# Side-chain changes in a minibinder against a glyoxalase superfamily protein

The target is a glyoxalase/bleomycin resistance protein/dioxygenase superfamily protein from Alphaproteobacteria.

Target sequence: MIEGIDHVVLAVRDLDRATAIYARVLNMQVETFAKTRKALMAGDQKINLQVIGQENRNHACIGSGDICLLTRHSPAEVRDRLEAEGVAILEGPFEKTGALGPITSVYFNDPDGNLVEVSSYAKTIS

Starting binder sequence: GPPSPREYLRIFLRLARRAERAIRRGDARAADRLFEQARSVRWKLFFQAYPDEDSKPPPETAAIIAYMRRQARRLKRRIRALQ

Here is the predicted structure of the unmutated complex.
């Protein structure tokens, strides 16, 4: 019945602050839709940003987000990028279990306290 | 003003051709970077064509976006096979 995830929503206090972090730190492409709404591109999927309270049909809480984003960069490159951007690393690089098996992950919090895991299945990247 | 759908297609094809040349020379990092830029162009056109969830772009614009998606998937598979 279900083939995959098309998109997910991440609750935030401030769209500009949130998008700036994902664009600056992770080099994610940000797009505007419905005049004022923001989406973060993740390969062929997207993460729609939603100001807390914008959607009356969910029960979103600030800081409840917990997402894993895949990268083709090495775990060391991710660590170096986070350090260069002044982002405190919560954990990693460490081996974890992903949907496809062993994965190497680095964790941080976004401005709203959402947990962001940046992970690689890369065997070798020269 | 923003690029037309045909202008976006021209930019996309130029990037895809450069990525293909990088693949042929075995330069996986350059190919991956150029592929990411091509996919970014597709996203920009997508949000221009579908500014709202109820948007109905001209059939030609929808066809261009679908074409870009197919070419990007083909390119992605070739890059992954190189690595």
């Amino acid at each position: 019945m279900i083939e995959g995830i098309d998109h997910v929503v991440l609750a935030v206090r401030d769209l500009d602050r949130a998008t700036a972090i994902y664009a600056r730190v992770l080099n994610m492409q940000v797009e505007t839709f419905a005049k004022t709404r923001k989406a973060l591109m993740a390969g062929d999927q997207k993460i729609n940003l939603q100001v807390i309270g914008q959607e009356n049909r969910n029960h979103a809480c600030i800081g409840s987000g917990d997402i894993c984003l895949l990268t083709r960069h090495s775990p060391a490159e991710v660590r170096d990028r986070l350090e260069a951007e002044g982002v405190a690393i919560l954990e990693g690089p460490f081996e974890k279990t992903g949907a496809l098996g062993p994965i190497t992950s680095v964790y941080f919090n976004d401005p709203d306290g959402n947990l962001v895991e940046v992970s690689s299945y890369a065997k070798t990247i020269s | 003003g923003p690029p037309s759908p045909r202008e976006y297609l021209r930019i996309f094809l130029r990037l895809a051709r450069r990525a293909e040349r990088a693949i042929r020379r075995g330069d996986a990092r350059a190919a991956d970077r150029l592929f990411e830029q091509a996919r970014s162009v597709r996203w920009k056109l997508f949000f221009q064509a579908y500014p709202d969830e109820d948007s109905k772009p001209p059939p030609e614009t929808a066809a261009i976006i679908a074409y870009m998606r197919r070419q990007a998937r083909r390119l992605k598979r070739r890059i992954r096979a190189l690595q």

Nothing here has been assayed, and all structures and effects on binding are computed predictions.

## Step 1: arginine 39 to asparagine, serine 40 to histidine

In the Asn39/His40 variant of the binder, predicted recognition of the target is about unchanged. On helix 2, Asn39 hydrogen-bonds to the backbone of target Gly43, where arginine only rested. His40 keeps serine's hydrogen bonds to target Gln29 and adds packing. The starting design is retained.

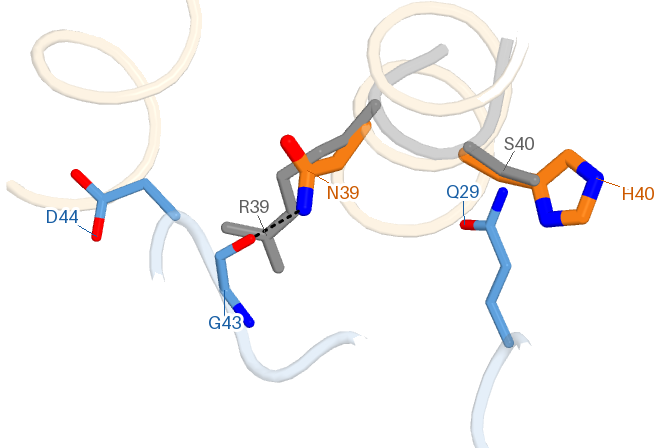
Arginine 39 to asparagine and serine 40 to histidine near target Gln29, Gly43 and Asp44, with old side chains gray, new ones orange and target residues blue. Only one of the repeated predictions is pictured each time, with dashes for its possible hydrogen bonds; the text counts only contacts that most of the models share.

## Step 2: arginine 73 to leucine, lysine 76 to glutamine

These changes seem inconsequential for predicted binding and are not kept. Neither original helix 3 residue holds a lasting contact with the target. Leu73 only grazes target Asp44, and Gln76 stays clear.

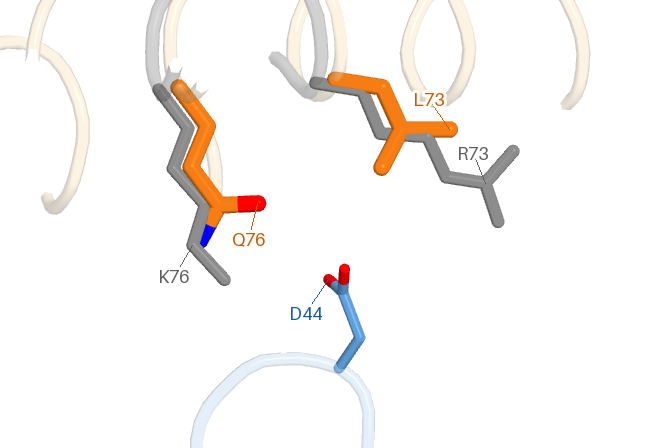
Arginine 73 to leucine and lysine 76 to glutamine, with target Asp44.

## Step 3: phenylalanine 47 to lysine, aspartate 52 to tyrosine

The predicted effect on binding is strongly unfavorable, and the binder can no longer be placed reliably. Phe47, on helix 2, lay against target Glu31, Phe33, Met41 and Lys46, while loop residue Asp52 just brushed target Ala34. Putting a charge on this partly hydrophobic patch is a plausible cause, although Tyr52 may contribute.

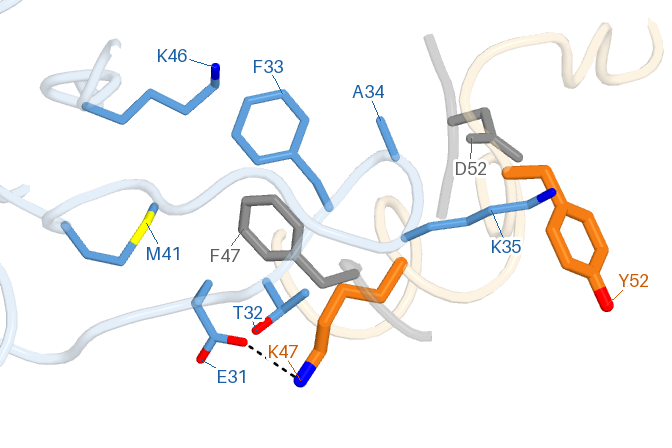
Phenylalanine 47 to lysine and aspartate 52 to tyrosine, with target Glu31 to Lys35, Met41 and Lys46.

## Step 4: arginine 39 to asparagine, serine 40 to histidine, aspartate 52 to methionine, arginine 73 to leucine

In this variant, predicted recognition is better. Asn39 and His40 repeat their contacts from step 1, Leu73 settles against target Asp44, and Met52 offers a flexible, nonpolar chain to target Ala34 and Lys35. Binder Arg80 also loses a close like-charge approach to target Arg72. Only Met52 is previously untried, but the gain may need the combination. All four changes enter the best design so far.

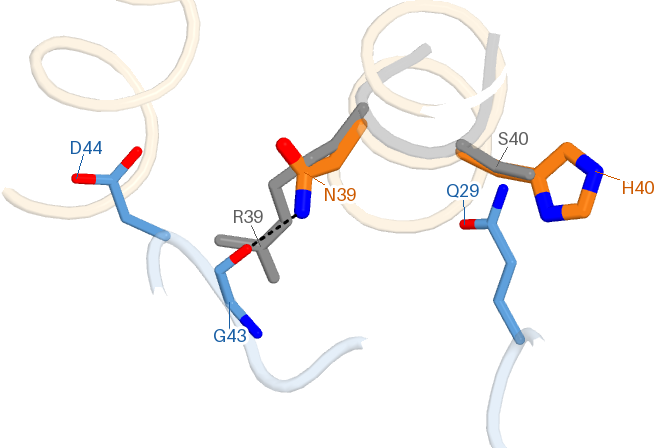
Serine 40 to histidine and arginine 39 to asparagine, with target Gln29, Gly43 and Asp44.

## Step 5: methionine 52 to leucine, leucine 73 to tyrosine, isoleucine 79 to valine, arginine 80 to tyrosine

Placed in the best design so far, this set seems highly unfavorable to predicted binding. Leu52 reaches target Ala34 but not Lys35, and Tyr73 and Val79 loosen against target Asp44 and Arg72, respectively. New contacts, from Tyr80 to target Arg72 and from binder Lys76 to target Asp44, apparently fail to compensate.

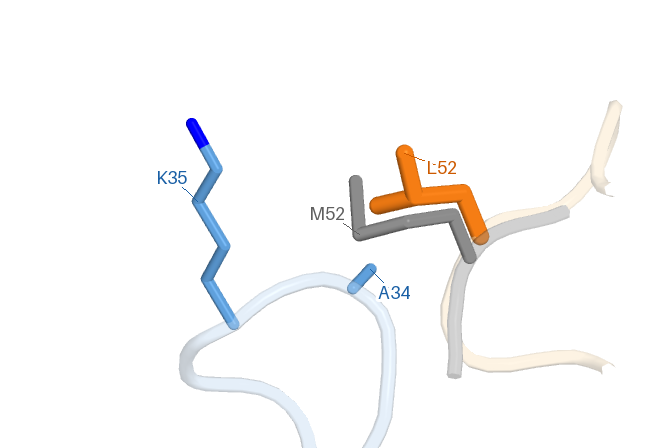
Methionine 52 to leucine, with target Ala34 and Lys35.

## Step 6: arginine 42 to histidine, methionine 52 to tryptophan

The computed effect is a large loss of binding, with no dependable arrangement of the complex. Histidine, short and mostly neutral, is unlikely to replace the salt bridge from Arg42 on helix 2 to target Asp44. Tryptophan may be too bulky beside target Ala34 and Lys35. Either could be responsible.

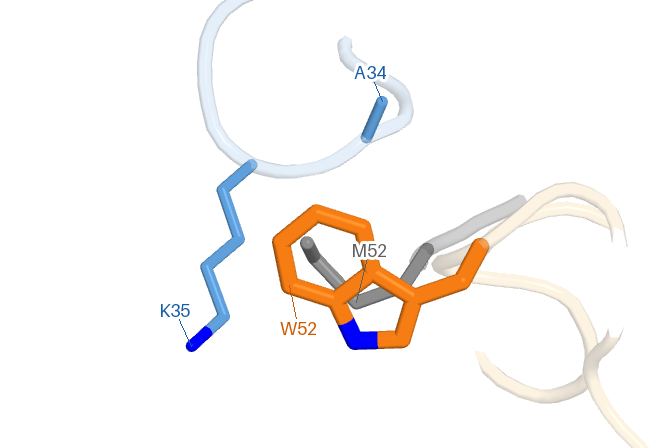
Methionine 52 to tryptophan, with target Ala34 and Lys35.

## Step 7: phenylalanine 35 to tyrosine, lysine 56 to isoleucine

In the Tyr35/Ile56 variant, modelled recognition improves, and both changes are carried forward. Tyr35, on helix 2, comes lightly against target Gly43, whereas phenylalanine had no persistent contact. Loop position 56 stays off the target with either residue. So little contact does not explain the gain.

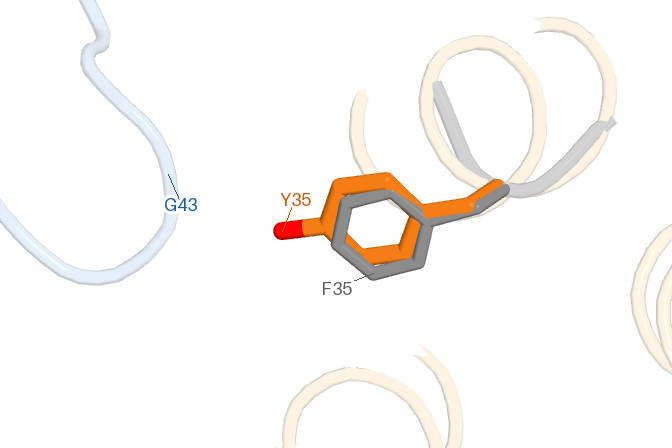
Phenylalanine 35 to tyrosine, with target Gly43.

## Step 8: tyrosine 35 to valine, leucine 73 to aspartate

This pair appears very unfavorable to predicted binding. Val35 no longer reaches the target, and Asp73 puts a negative charge beside target Asp44. Binder Arg69 loses its salt bridge to that aspartate, and binder Arg42 its hydrogen bond to target Gly43. Repulsion plausibly disturbs the site, though Val35 may share the blame.

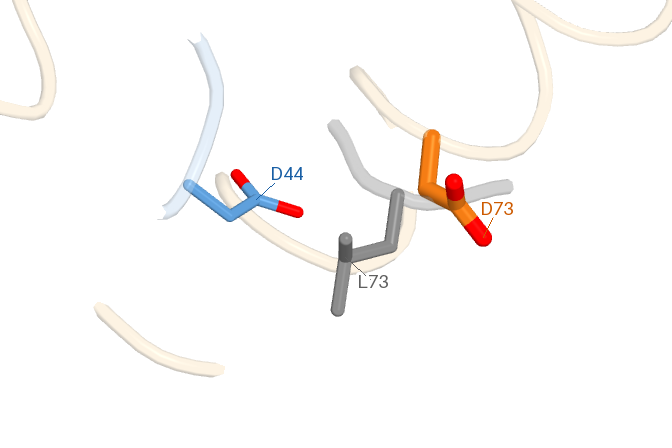
Leucine 73 to aspartate, with target Asp44.

## Step 9: arginine 42 to lysine, leucine 73 to arginine

The predicted effect is roughly neutral, and neither change is kept. Lys42 gives up arginine's hydrogen bond to target Gly43 and salt bridge to target Asp44, while Arg73 forms its own bridge to Asp44. One charge pair may be substituting for the other.

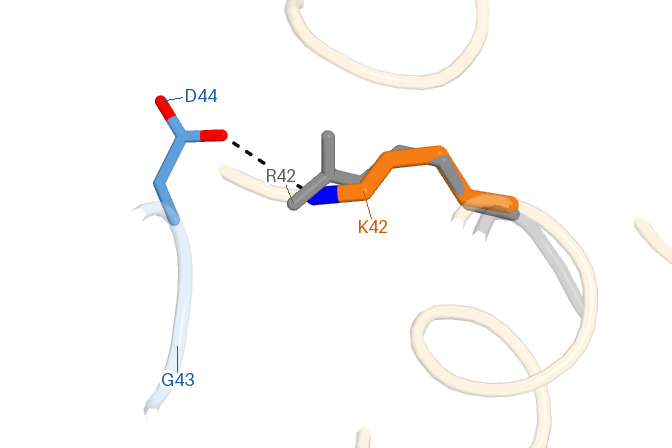
Arginine 42 to lysine, with target Gly43 and Asp44.

## Step 10: lysine 76 to glutamine, isoleucine 79 to valine

In the Gln76/Val79 variant, predicted recognition is better, and both changes are adopted. Gln76, like lysine, only skims target Gly43. Val79 lies against target Arg72 and hydrogen-bonds to it through the binder backbone, where isoleucine had been making only slight contact. Binder Asp32 gains target Ile125, although Arg42 loses its bond to target Gly43 and Met52 leaves target Lys35. The smaller valine may let helix 3 sit closer, but it did not do so in step 5, so context seems to matter.

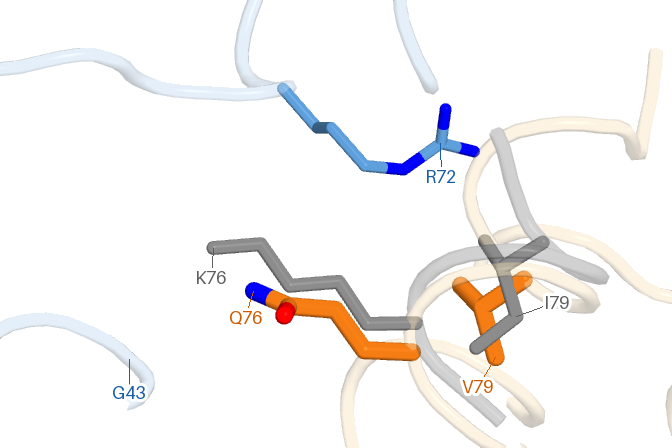
Isoleucine 79 to valine and lysine 76 to glutamine, with target Gly43 and Arg72.

## Step 11: phenylalanine 47 to tryptophan, leucine 73 to methionine

These changes seem unfavorable to modelled binding. Trp47 keeps phenylalanine's contacts with target Glu31, Phe33 and Met41 and adds Lys46, while Met73 meets target Asp44 as leucine did. The contacts offer no clear reason for the decline.

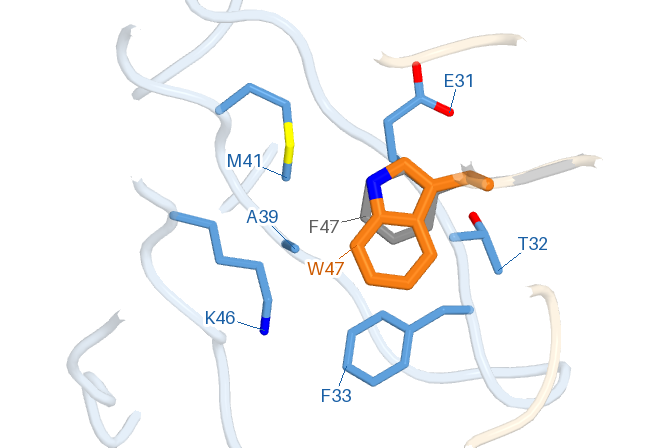
Phenylalanine 47 to tryptophan, with target Glu31 to Phe33, Ala39, Met41 and Lys46.

## Step 12: aspartate 32 to glutamate, lysine 44 to isoleucine

The predicted effect of these helix 2 changes is unfavorable. Glu32 preserves the salt bridge to target Arg72 but loses target Ile125, and uncharged Ile44 cannot replace lysine's bridge to target Glu31. These losses probably outweigh a new hydrogen bond from binder Arg29 to target His73.

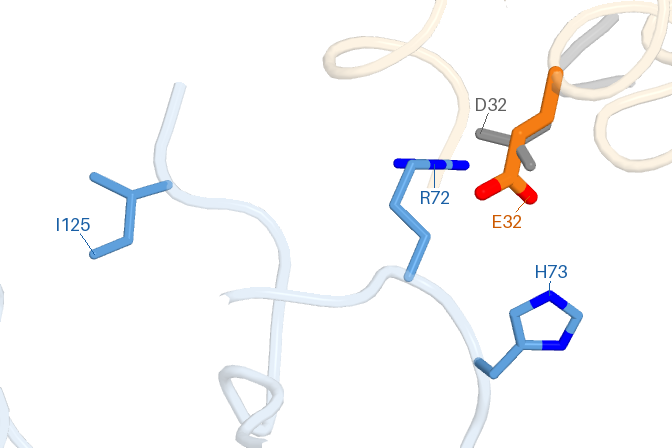
Aspartate 32 to glutamate, with target Arg72, His73 and Ile125.

## Step 13: histidine 40 to threonine, leucine 73 to arginine

In the Thr40/Arg73 variant, computed recognition is poorer. Thr40 makes the same kinds of contact with target Gln29 as histidine, and Arg73 adds a salt bridge to target Asp44. The contacts leave the loss unexplained, but show that an extra charge pair need not help.

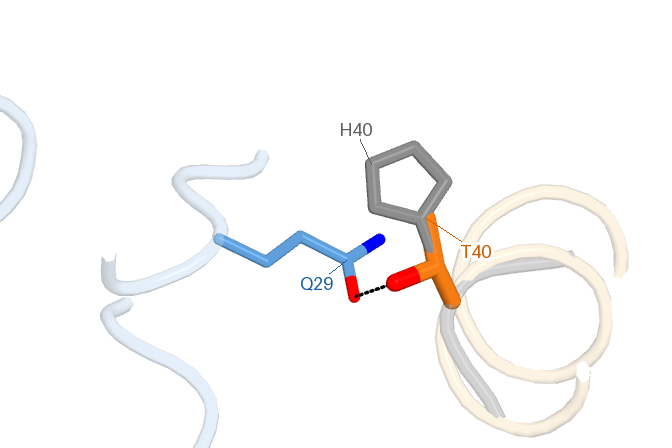
Histidine 40 to threonine, with target Gln29.

## Step 14: tyrosine 35 to leucine, leucine 73 to tyrosine

This combination looks markedly unfavorable to predicted binding. Leu35 loses target Gly43, and Tyr73 loses target Asp44. Backbone hydrogen bonds between binder Asn39 and target Gly43, and between binder Val79 and target Arg72, also disappear, suggesting that both helices shift.

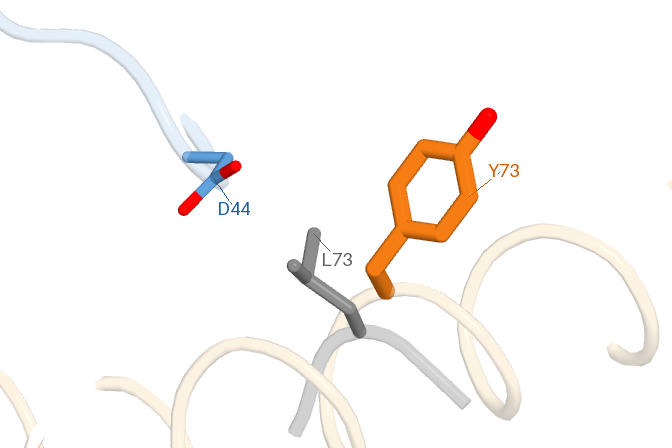
Leucine 73 to tyrosine, with target Asp44.

## Step 15: arginine 69 to leucine, leucine 73 to methionine

The modelled effect on binding is unfavorable. Leu69, on helix 3, cannot form arginine's salt bridge to target Asp44, and Met73 makes only glancing contact there. Binder Arg42 loses its bridge too, which probably leaves that carboxylate poorly compensated.

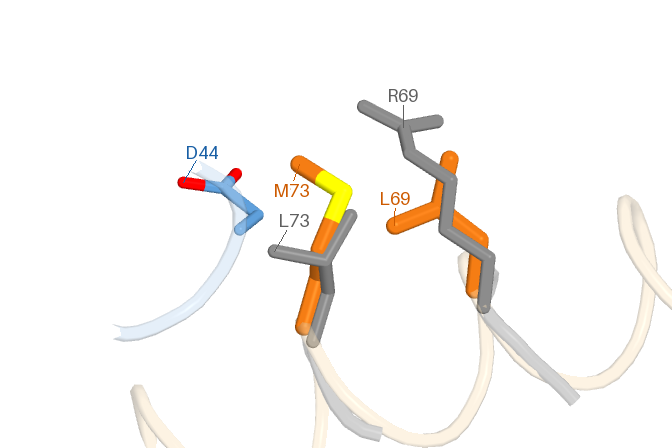
Arginine 69 to leucine and leucine 73 to methionine, with target Asp44.

## Step 16: phenylalanine 47 to leucine, arginine 69 to alanine

In the Leu47/Ala69 variant, predicted recognition is far poorer, and the binder's position becomes uncertain. Leucine offers less surface to target Glu31, Phe33 and Met41, and alanine removes a partner of target Asp44. Weakening two sites together may be more than the interface tolerates.

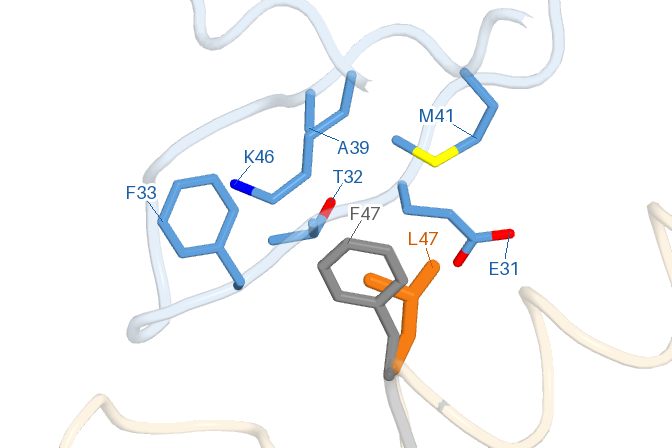
Phenylalanine 47 to leucine, overlaid on the earlier design's pose, with target Glu31 to Phe33, Ala39, Met41 and Lys46.

## Step 17: phenylalanine 47 to methionine, methionine 52 to histidine, leucine 73 to isoleucine, glutamine 83 to leucine

Together these seem strongly unfavorable to predicted binding. Met47 loses target Phe33, and terminal residue 83 moves from target Lys123 to Arg72, while His52 and Ile73 keep their predecessors' partners. Binder Glu36 gains a salt bridge to target Arg72, but binder Glu53 loses one to target Arg37, and Val79 loses its hydrogen bond. The missing aromatic contact is one possible cause among several.

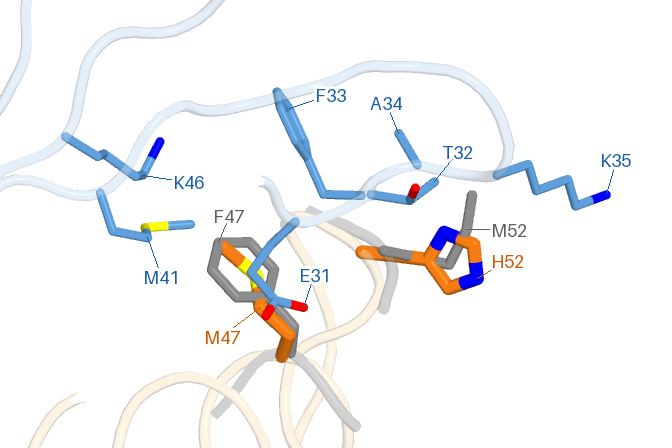
Phenylalanine 47 to methionine and methionine 52 to histidine, with target Glu31 to Lys35, Met41 and Lys46.

## Step 18: tryptophan 43 to glycine, lysine 44 to glutamate, valine 79 to glutamine, glutamine 83 to tryptophan

The predicted effect is severely unfavorable, and no credible binding mode emerges. Glycine removes a ring that covered target Met41 and Asp44 and hydrogen-bonded to the Gly43 backbone, and it may also destabilize helix 2. Binder Glu44 would face a like charge at target Glu31. The other changes alter contacts with target Arg72 and Lys123, so no single cause is established.

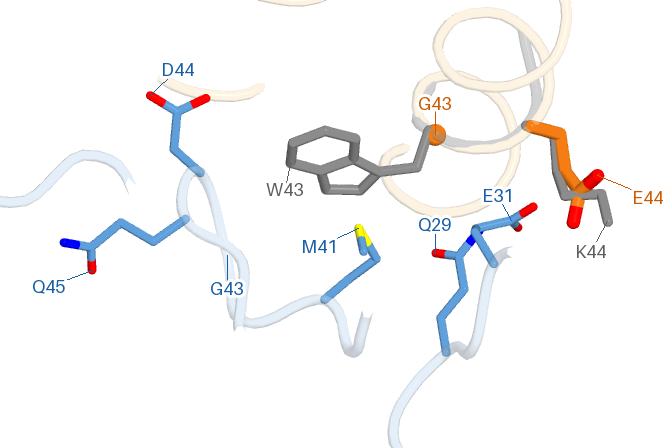
Tryptophan 43 to glycine and lysine 44 to glutamate, overlaid on the earlier design's pose, with target Gln29, Glu31, Met41 and Gly43 to Gln45.

## The final design

The best design overall comes from step 10. It carries Tyr35, Asn39, His40, Met52, Ile56, Leu73, Gln76 and Val79, and is predicted to bind far better than the start, with a confidently modelled interface.

Final binder sequence: GPPSPREYLRIFLRLARRAERAIRRGDARAADRLYEQANHVRWKLFFQAYPMEDSIPPPETAAIIAYMRRQALRLQRRVRALQ

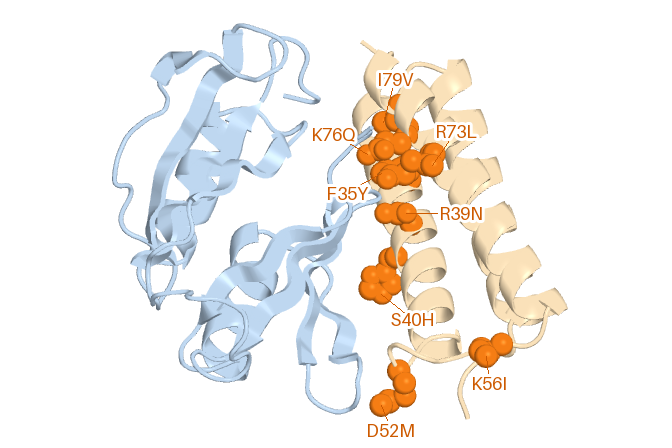
The final complex, with the target pale blue, the binder pale orange and side chains that differ from the start as orange spheres.

## What the predictions favor

Helix 2 carries most of the interface. The predictions favor aromatic side chains at its center, with Trp43 over target Met41 and Phe47 against target Phe33 and Met41. Beside them, Asn39 and His40 hydrogen-bond to target Gly43 and Gln29, and Tyr35 is preferred although it makes little contact.

Complementary charges surround this core. Binder Arg42 and Arg69 pair with target Asp44, Lys44 with target Glu31, Asp32 with target Arg72, Arg29 with target Glu77, and Glu53 with target Arg37. At the edges, modest nonpolar side chains are favored: Met52 by target Ala34, Leu73 by target Asp44 and Val79 by target Arg72. The backbone of binder Pro51 also hydrogen-bonds to target Ala34.

The predictions argue against replacing Trp43 or Phe47, placing acids opposite target Asp44 or Glu31, removing those residues' basic partners without a substitute, and putting large rings at binder positions 52 or 73. Because every step combines changes, these preferences for individual positions remain inferences.